# Mutating an antibody Fv against dynein light chain roadblock

The target, dynein light chain roadblock: MAEVEETIKRIQSQKGVQGIIIVNAEGIPIKSTLDNSSTVQYAGNVHQLLMKARGMVRDIDPQNDLTFLRVRSKKNEIMIAPDKDYFLIVVQNPTE

The starting antibody Fv: VH: QITLKESGPTLVKPTQTLTLTCTFSGFGPYAFIEDFSWIRQPPGKALEWLASINVYYYKHYNPSLKSRLTVTKDTSKNQVVLTMTNMDPVDTATYYCARIDIDGLDYWGQGTLVTVSS VL: DIQMTQSPSSLSTSVGDRVTITCRASQDIDDDLAWYQQKPGKAPKLLIYDADKLQSGVASRFSGSGSGTDFTFTISSLQPEDVATYFCQQLYGFPWTFGQGTKLEIK

This is the structural model for those sequences.
Amino acid sequence: MAEVEETIKRIQSQKGVQGIIIVNAEGIPIKSTLDNSSTVQYAGNVHQLLMKARGMVRDIDPQNDLTFLRVRSKKNEIMIAPDKDYFLIVVQNPTE
Amino acid sequence: QITLKESGPTLVKPTQTLTLTCTFSGFGPYAFIEDFSWIRQPPGKALEWLASINVYYYKHYNPSLKSRLTVTKDTSKNQVVLTMTNMDPVDTATYYCARIDIDGLDYWGQGTLVTVSS
Amino acid sequence: DIQMTQSPSSLSTSVGDRVTITCRASQDIDDDLAWYQQKPGKAPKLLIYDADKLQSGVASRFSGSGSGTDFTFTISSLQPEDVATYFCQQLYGFPWTFGQGTKLEIK
């Protein structure tokens, strides 16, 4: 657990990062640097979006898996890194 | 305990392709969020950064070697793999994998010496 | 590419002496500089990050300072186990680059 906290601090300190959430496979937040309201909103909405994106990738090519999903809006970017049992959400300033 | 270990051939002939595997452990169930680099060191010479791969699978390559390098990550196997094409005797070096901290490379493998000779 | 130039290339001094190694960047790198110790046959070990911050588990006799282009690494009182080669590295921009190293020996 101490190793996870150090890695969260590392990612949070990167330029433009607004917040970080680790979410389990059921959509329940495990770790977050954001307030509770934002954490719940991001976790729930990203979980639904991620399930659909994973399904799309596998429907197109059953030998493929989603590794990364990036959602860019006017005010921020949402970086989504799925894993088997968890997914990482990073909210950051728009990049380019 | 966090560990990184490089594996692959120790002797390669010129023009062959080198494939090195870094196996990592000790990061627990959240290992997928970690970022990794490959670095090499010719005998008696300076360290040279080769490639990095992050949690988003974004990759960065040393521009001088970019056409020859590929880095991949498989978190289900706890592995980061470096492939380097068209090996030459000047590529003889100890090859390391390391975990990226934003402030430096804080965990290194023991390294593996790769000799390129005919 | 950002060039990192270390000085001196080698140094021989006595136990208990103060050791100073410098590293110069070819452009401003803020404080995105690390110092490593490497003993023969071993991987580098991170000692200093962000130019002046001591890595966890590293002895307090090691320190760093500087920002911009000029950086200094110091051992306040040299111990026998500090015989090694020391490298700086910039992490400001890709490609990440290392200094050529300073070989430290005891007289």

The site has two parts. A target helix presents Val4, Glu6, Thr7, Lys9 and Arg10, while nearby strands offer a largely hydrophobic surface that includes Ile22, Phe68, Met79, Ala81, Tyr86 and Leu88. The antibody's heavy chain covers both, with CDR-H1 spanning helix and strands, CDR-H2 over the strands and CDR-H3 beside the helix.

Heavy and light always refer to the antibody's chains, each numbered sequentially. All structures and changes in binding are computed, not measured. Each trial starts from the best design so far, called the baseline.

## Trial 1: heavy Y30L

Heavy Tyr30 in CDR-H1 rests against target Val4, Ile22 and Tyr86, and Y30L trades its ring for a branched aliphatic side chain. For binding to the target, the mutation is predicted to be beneficial, and it joins the baseline. Leucine keeps the same partners, so the contacts alone do not explain the gain. It may fit this hydrophobic patch more comfortably.

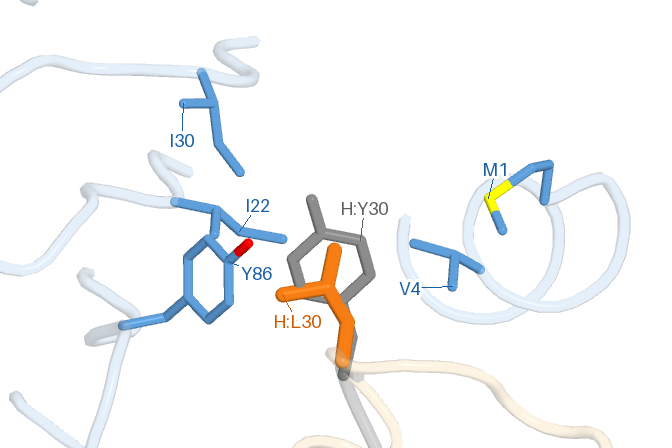
Heavy Y30L, with the old side chain in gray, the new one in orange, and target residues including Val4, Ile22 and Tyr86 in blue. Each close-up shows one of several predicted models, with close polar atoms joined by dashes; some don't hold up in repeat predictions, and the text doesn't count them.

## Trial 2: heavy F32L and Y58R

Heavy Phe32 in CDR-H1 lies against target Asp83, Tyr86, Phe87 and Leu88. Heavy Tyr58 in CDR-H2 touches target Phe68 and hydrogen-bonds to Arg70. All told, the variant with F32L and Y58R is predicted to bind far more weakly, and it cannot be placed reliably on the target. Losing either ring could matter, as could putting a positive charge near Arg70, but this trial cannot separate those effects.

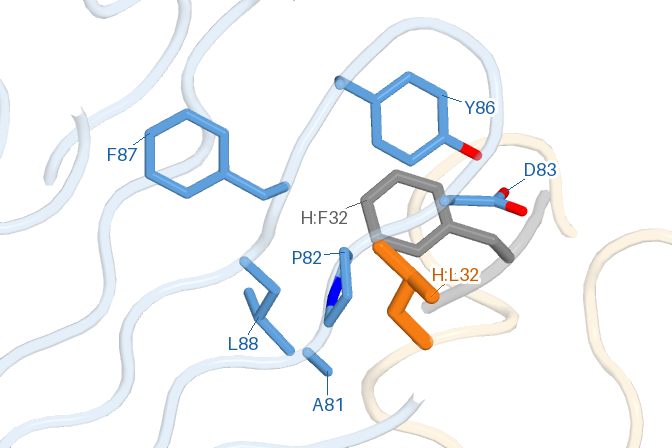
Heavy F32L beside target Asp83, Tyr86, Phe87 and Leu88.

## Trial 3: heavy F32N

F32N puts a small polar amide where the heavy Phe32 ring meets target Asp83, Tyr86, Phe87 and Leu88. Its predicted affinity trails the baseline's by a wide margin. No dependable binding arrangement emerges, plausibly because asparagine cannot replace the ring's broad nonpolar surface.

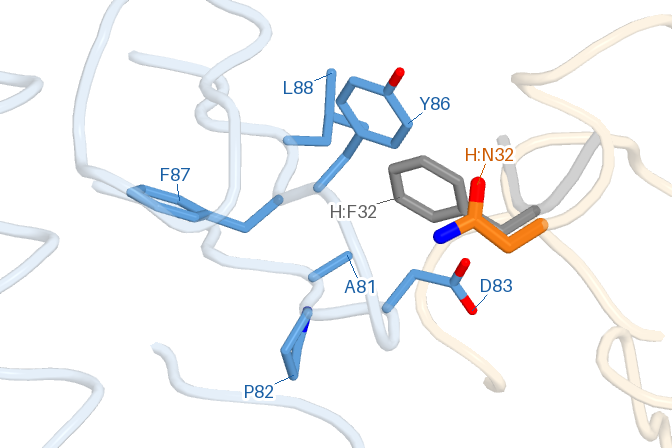
Heavy F32N, laid onto the baseline's pose, with target Asp83, Tyr86, Phe87 and Leu88.

## Trial 4: heavy I33M

Heavy Ile33 in CDR-H1 touches target Thr7 and Leu88, and I33M makes it longer and unbranched. The mutation is predicted to enhance affinity and is carried forward. Methionine keeps both partners, reaches target Ile22 and adds a backbone hydrogen bond with Arg10. Its flexibility probably helps it settle between helix and strands.

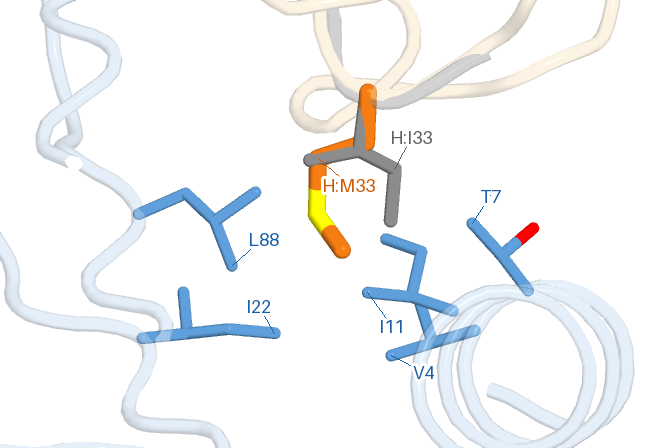
Heavy I33M among target Val4, Thr7, Ile11, Ile22 and Leu88.

## Trial 5: heavy P29L

Heavy Pro29 in CDR-H1 leans on target Tyr86. Replacing it with leucine is harmful to predicted binding, so proline stays. Leucine still meets Tyr86, but the hydrogen bond from heavy framework Thr75 to target Asp83 disappears. Proline restricts the backbone and may hold the loop in a shape that supports neighbouring contacts.

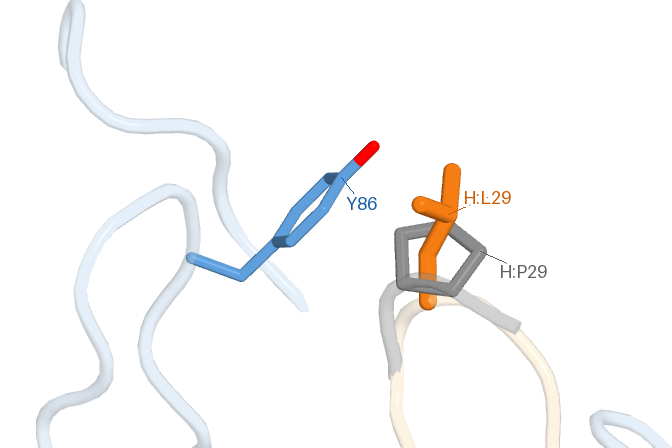
Heavy P29L next to target Tyr86.

## Trial 6: heavy D35W

Heavy Asp35 in CDR-H1 lies against target Arg10 and forms a salt bridge with it. The D35W variant is expected to bind much more weakly than the baseline. Its position on the target is uncertain, but a likely cause is that tryptophan removes the complementary charge while demanding far more room.

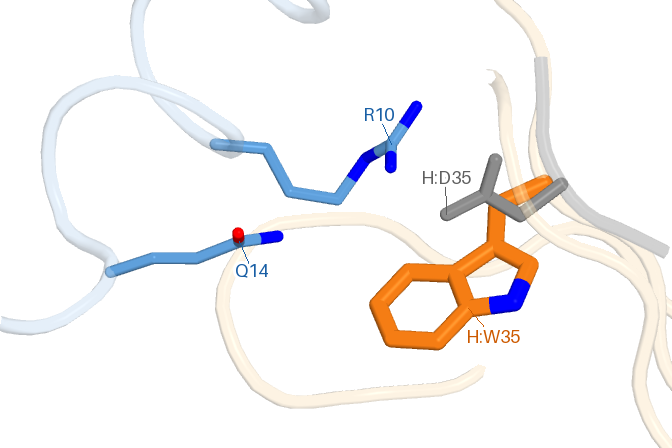
Heavy D35W with target Arg10 and Gln14.

## Trial 7: heavy L30V

L30V shortens heavy Leu30, which touches target Val4, Ile22 and Tyr86. The computed affinity falls below that of the baseline. Valine retains only Val4. Elsewhere, heavy Glu34 gains a salt bridge with target Arg10, while heavy Asp35 loses its packing against that residue. Valine seems too short to span the patch that leucine covers.

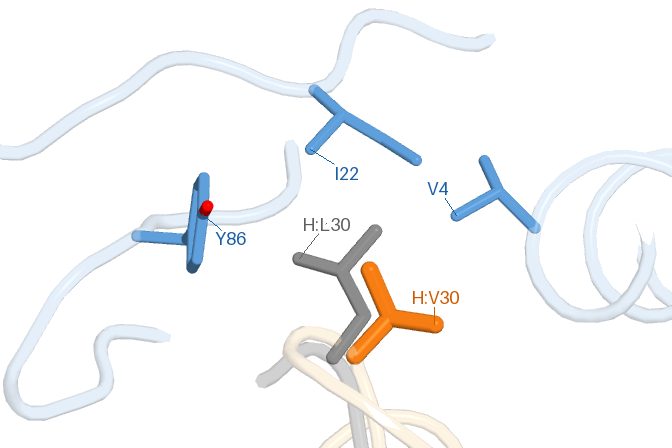
Heavy L30V with target Val4, Ile22 and Tyr86.

## Trial 8: heavy I100F

Heavy Ile100 in CDR-H3 only grazes target Arg10, and I100F gives it an aromatic ring. The prediction marks this mutation as affinity-reducing. Phenylalanine makes just as little contact, so the interface offers no clear explanation. The larger side chain might disturb the shape of the loop itself.

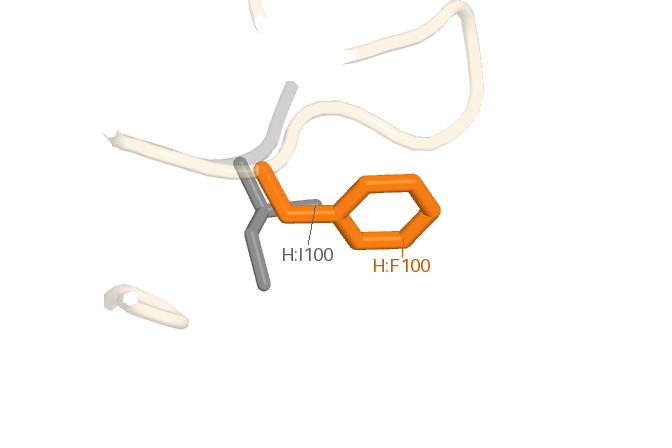
Heavy I100F, with no target residue close enough to be drawn.

## Trial 9: heavy I102W

Heavy Ile102, also in CDR-H3, sits against target Arg10. Enlarging it to tryptophan is predicted to harm binding. The new ring meets target Lys9 instead, and heavy Asp35 also stops packing against Arg10. The added bulk appears to unsettle the fit around that arginine.

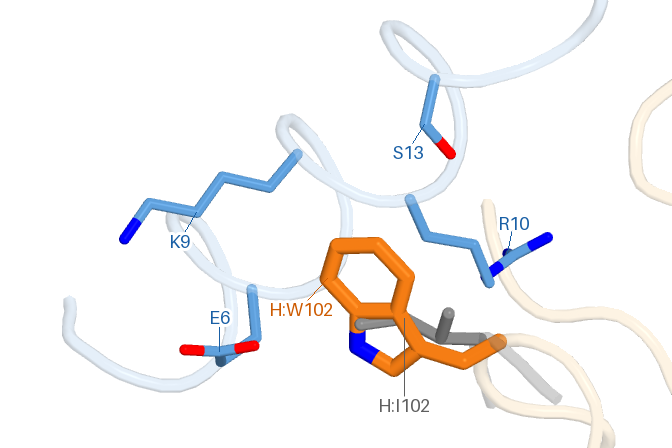
Heavy I102W beside target Glu6, Lys9, Arg10 and Ser13.

## Trial 10: heavy F32W

In the current baseline, heavy Phe32 contacts target Ala81, Asp83, Tyr86, Phe87 and Leu88. F32W keeps it aromatic but makes it larger. Overall, the variant is modelled as binding far more weakly.

Tryptophan keeps all those partners and adds a hydrogen bond to Asp83. Heavy Ile102 also reaches target Ser13, although heavy Pro29 loses Tyr86. The contacts hardly account for so large a drop, and the bigger ring may strain the fit of CDR-H1.

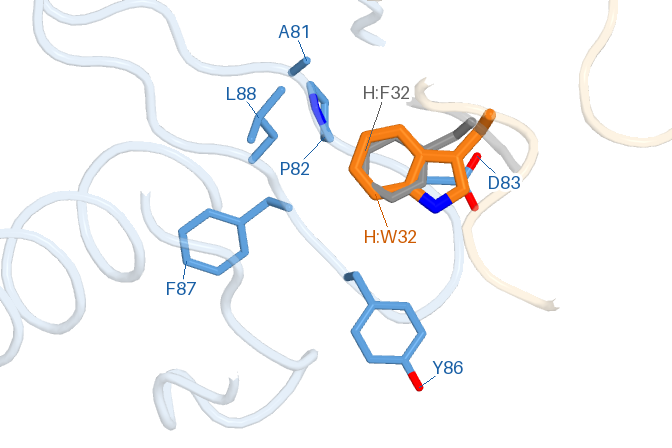
Heavy F32W among target Ala81, Asp83, Tyr86, Phe87 and Leu88.

## Trial 11: heavy F32L

F32L now comes alone, replacing the heavy-chain ring that touches target Ala81, Asp83 and Tyr86 through Leu88. Predicted affinity lags far behind the baseline's, and no trustworthy pose results. This mutation therefore does heavy damage even without Y58R. Together with asparagine and tryptophan, leucine suggests that the pocket needs phenylalanine's particular size and flat shape.

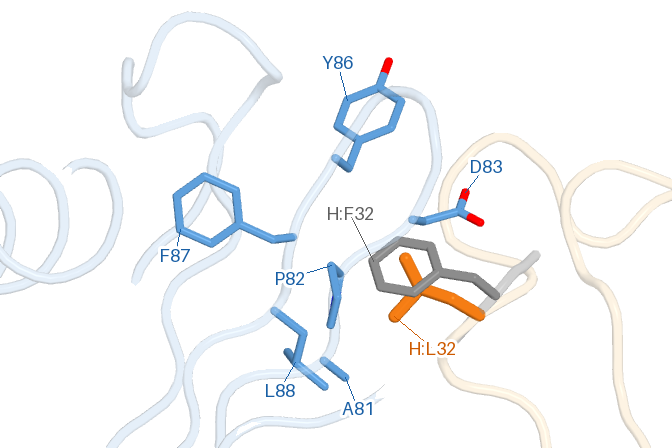
Heavy F32L with target Ala81, Asp83, Tyr86, Phe87 and Leu88.

## Trial 12: heavy Y56P

Heavy Tyr56 in CDR-H2 covers target Phe68, Met79 and Ala81. Changing it to proline is computed to be strongly affinity-reducing, and it leaves the binding geometry unresolved. Proline removes a broad aromatic surface and constrains the backbone, either of which could loosen this loop's hold on the strands.

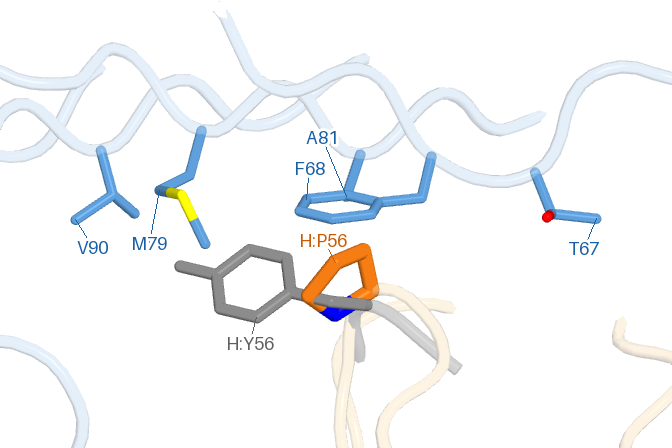
Heavy Y56P, overlaid on the baseline's pose, with target Phe68, Met79, Ala81 and Val90.

## Trial 13: heavy V55Y

Heavy Val55 in CDR-H2 touches target Leu88, and V55Y puts a much larger residue there. The predicted effect on binding is very harmful. Tyrosine keeps Leu88 and reaches target Ile11 and Val90, but heavy Tyr56 loses target Ala81, and heavy Tyr58 loses both Phe68 and its hydrogen bond to Arg70. The new ring probably pushes its neighbours out of place.

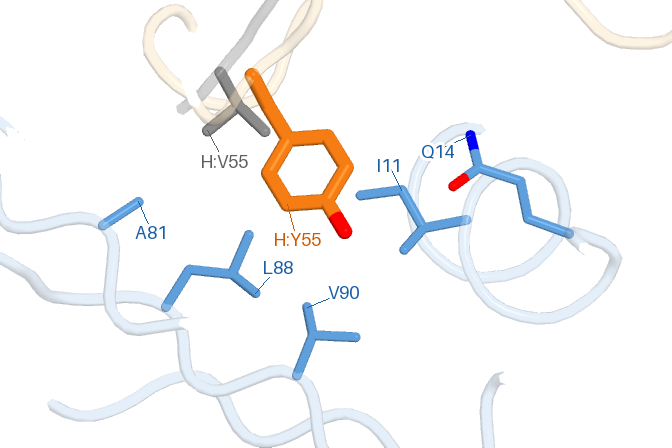
Heavy V55Y near target Ile11, Leu88 and Val90.

## Trial 14: heavy Y57F

Heavy Tyr57 in CDR-H2 rests on Thr67 in a target loop, and Y57F removes only its hydroxyl. On balance, the variant is predicted to bind more weakly. Phenylalanine still touches Thr67, leaving the loss unexplained by contacts. A polar tip may simply suit this part of the site better.

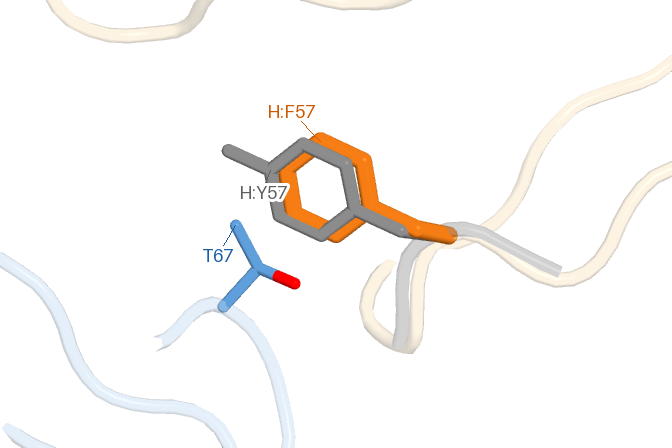
Heavy Y57F next to target Thr67.

## Trial 15: heavy D101N and light Y92D

Heavy Asp101 in CDR-H3 holds its negative charge close to that of target Glu6, and D101N makes it a neutral amide. Light Y92D changes a CDR-L3 tyrosine that has no consistent contact with the target. The pair's predicted affinity far exceeds that of the baseline, and both mutations are kept.

Heavy Asn101 hydrogen-bonds to Glu6, and heavy Arg99 gains a salt bridge with the same glutamate. Light Asp92 still makes no lasting target contact. Turning repulsion into attraction is the likeliest explanation, but neither mutation is tested alone, so the gain belongs to the pair.

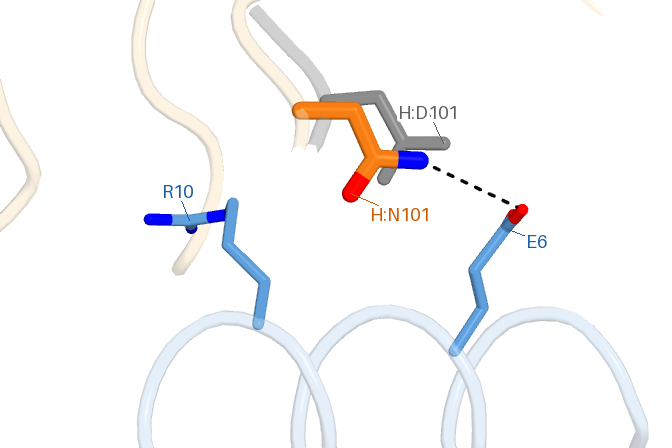
Heavy D101N with target Glu6 and Arg10.

## Trial 16: heavy I102A

Heavy Ile102 now lies against both target Lys9 and Arg10, and I102A trims its side chain to a methyl group. The mutation is predicted to reduce affinity and is not kept. Alanine loses Lys9 and only brushes Arg10. Since tryptophan also fares worse here, a medium-sized hydrophobic group seems to suit the long carbon stems of these charged residues.

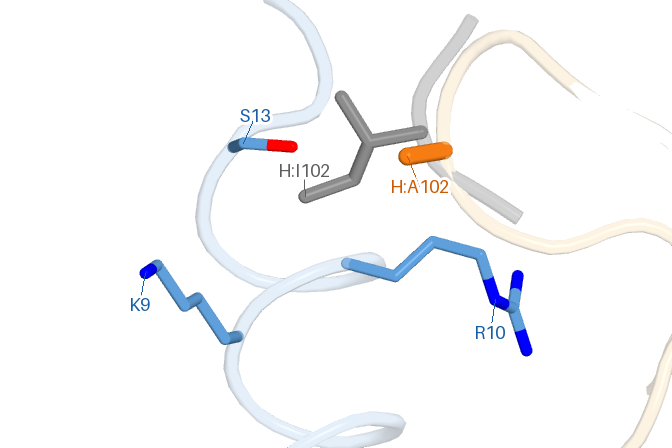
Heavy I102A beside target Lys9, Arg10 and Ser13.

## The resulting design

The best design carries heavy Y30L, I33M and D101N with light Y92D. It is predicted to bind far better than the starting Fv, and its interface is modelled with confidence.

Its sequence: VH: QITLKESGPTLVKPTQTLTLTCTFSGFGPLAFMEDFSWIRQPPGKALEWLASINVYYYKHYNPSLKSRLTVTKDTSKNQVVLTMTNMDPVDTATYYCARINIDGLDYWGQGTLVTVSS VL: DIQMTQSPSSLSTSVGDRVTITCRASQDIDDDLAWYQQKPGKAPKLLIYDADKLQSGVASRFSGSGSGTDFTFTISSLQPEDVATYFCQQLDGFPWTFGQGTKLEIK

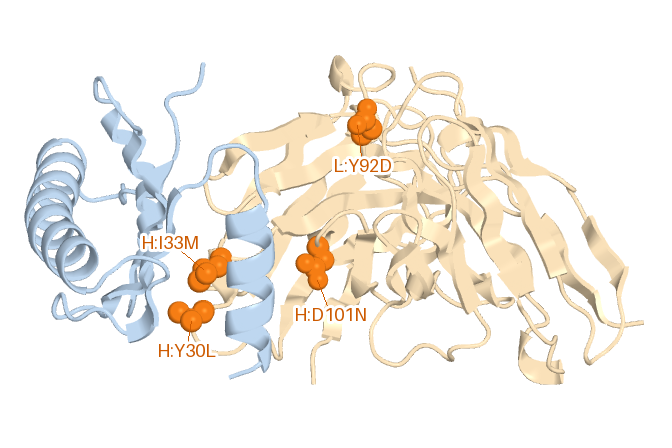
The whole final complex, with the target in pale blue, the binder in pale orange and side chains that differ from the start as orange spheres.

## What this target wants from a binder

Across the strands and their junction with the helix, the predictions favor closely fitted hydrophobic side chains: phenylalanine at heavy 32, leucine at heavy 30 and flexible methionine at heavy 33, supported by heavy Pro29. They also favor keeping the tyrosines at heavy 56 to 58, which cover target Thr67, Phe68, Met79 and Ala81 and hydrogen-bond to Arg70, although Tyr58 is never changed alone.

Along the helix, they favor complementary charges and hydrogen bonds. Heavy Asp35 pairs with target Arg10, heavy Glu34 bonds to Thr7, and heavy Ile102 lies along Lys9 and Arg10. Target Glu6 appears best served by a neutral amide at heavy 101 and a positive charge at heavy 99, an arrangement seen only alongside light Y92D.

The predictions argue against replacing heavy Phe32, putting tryptophan at heavy 35 or proline at heavy 56, or removing the hydroxyl of heavy Tyr57. They also disfavor extra bulk at heavy 55, 100 and 102, and short side chains at heavy 30 and 102. A larger residue can gain contacts of its own and still lower predicted affinity, so each mutation is best judged together with what its neighbours lose.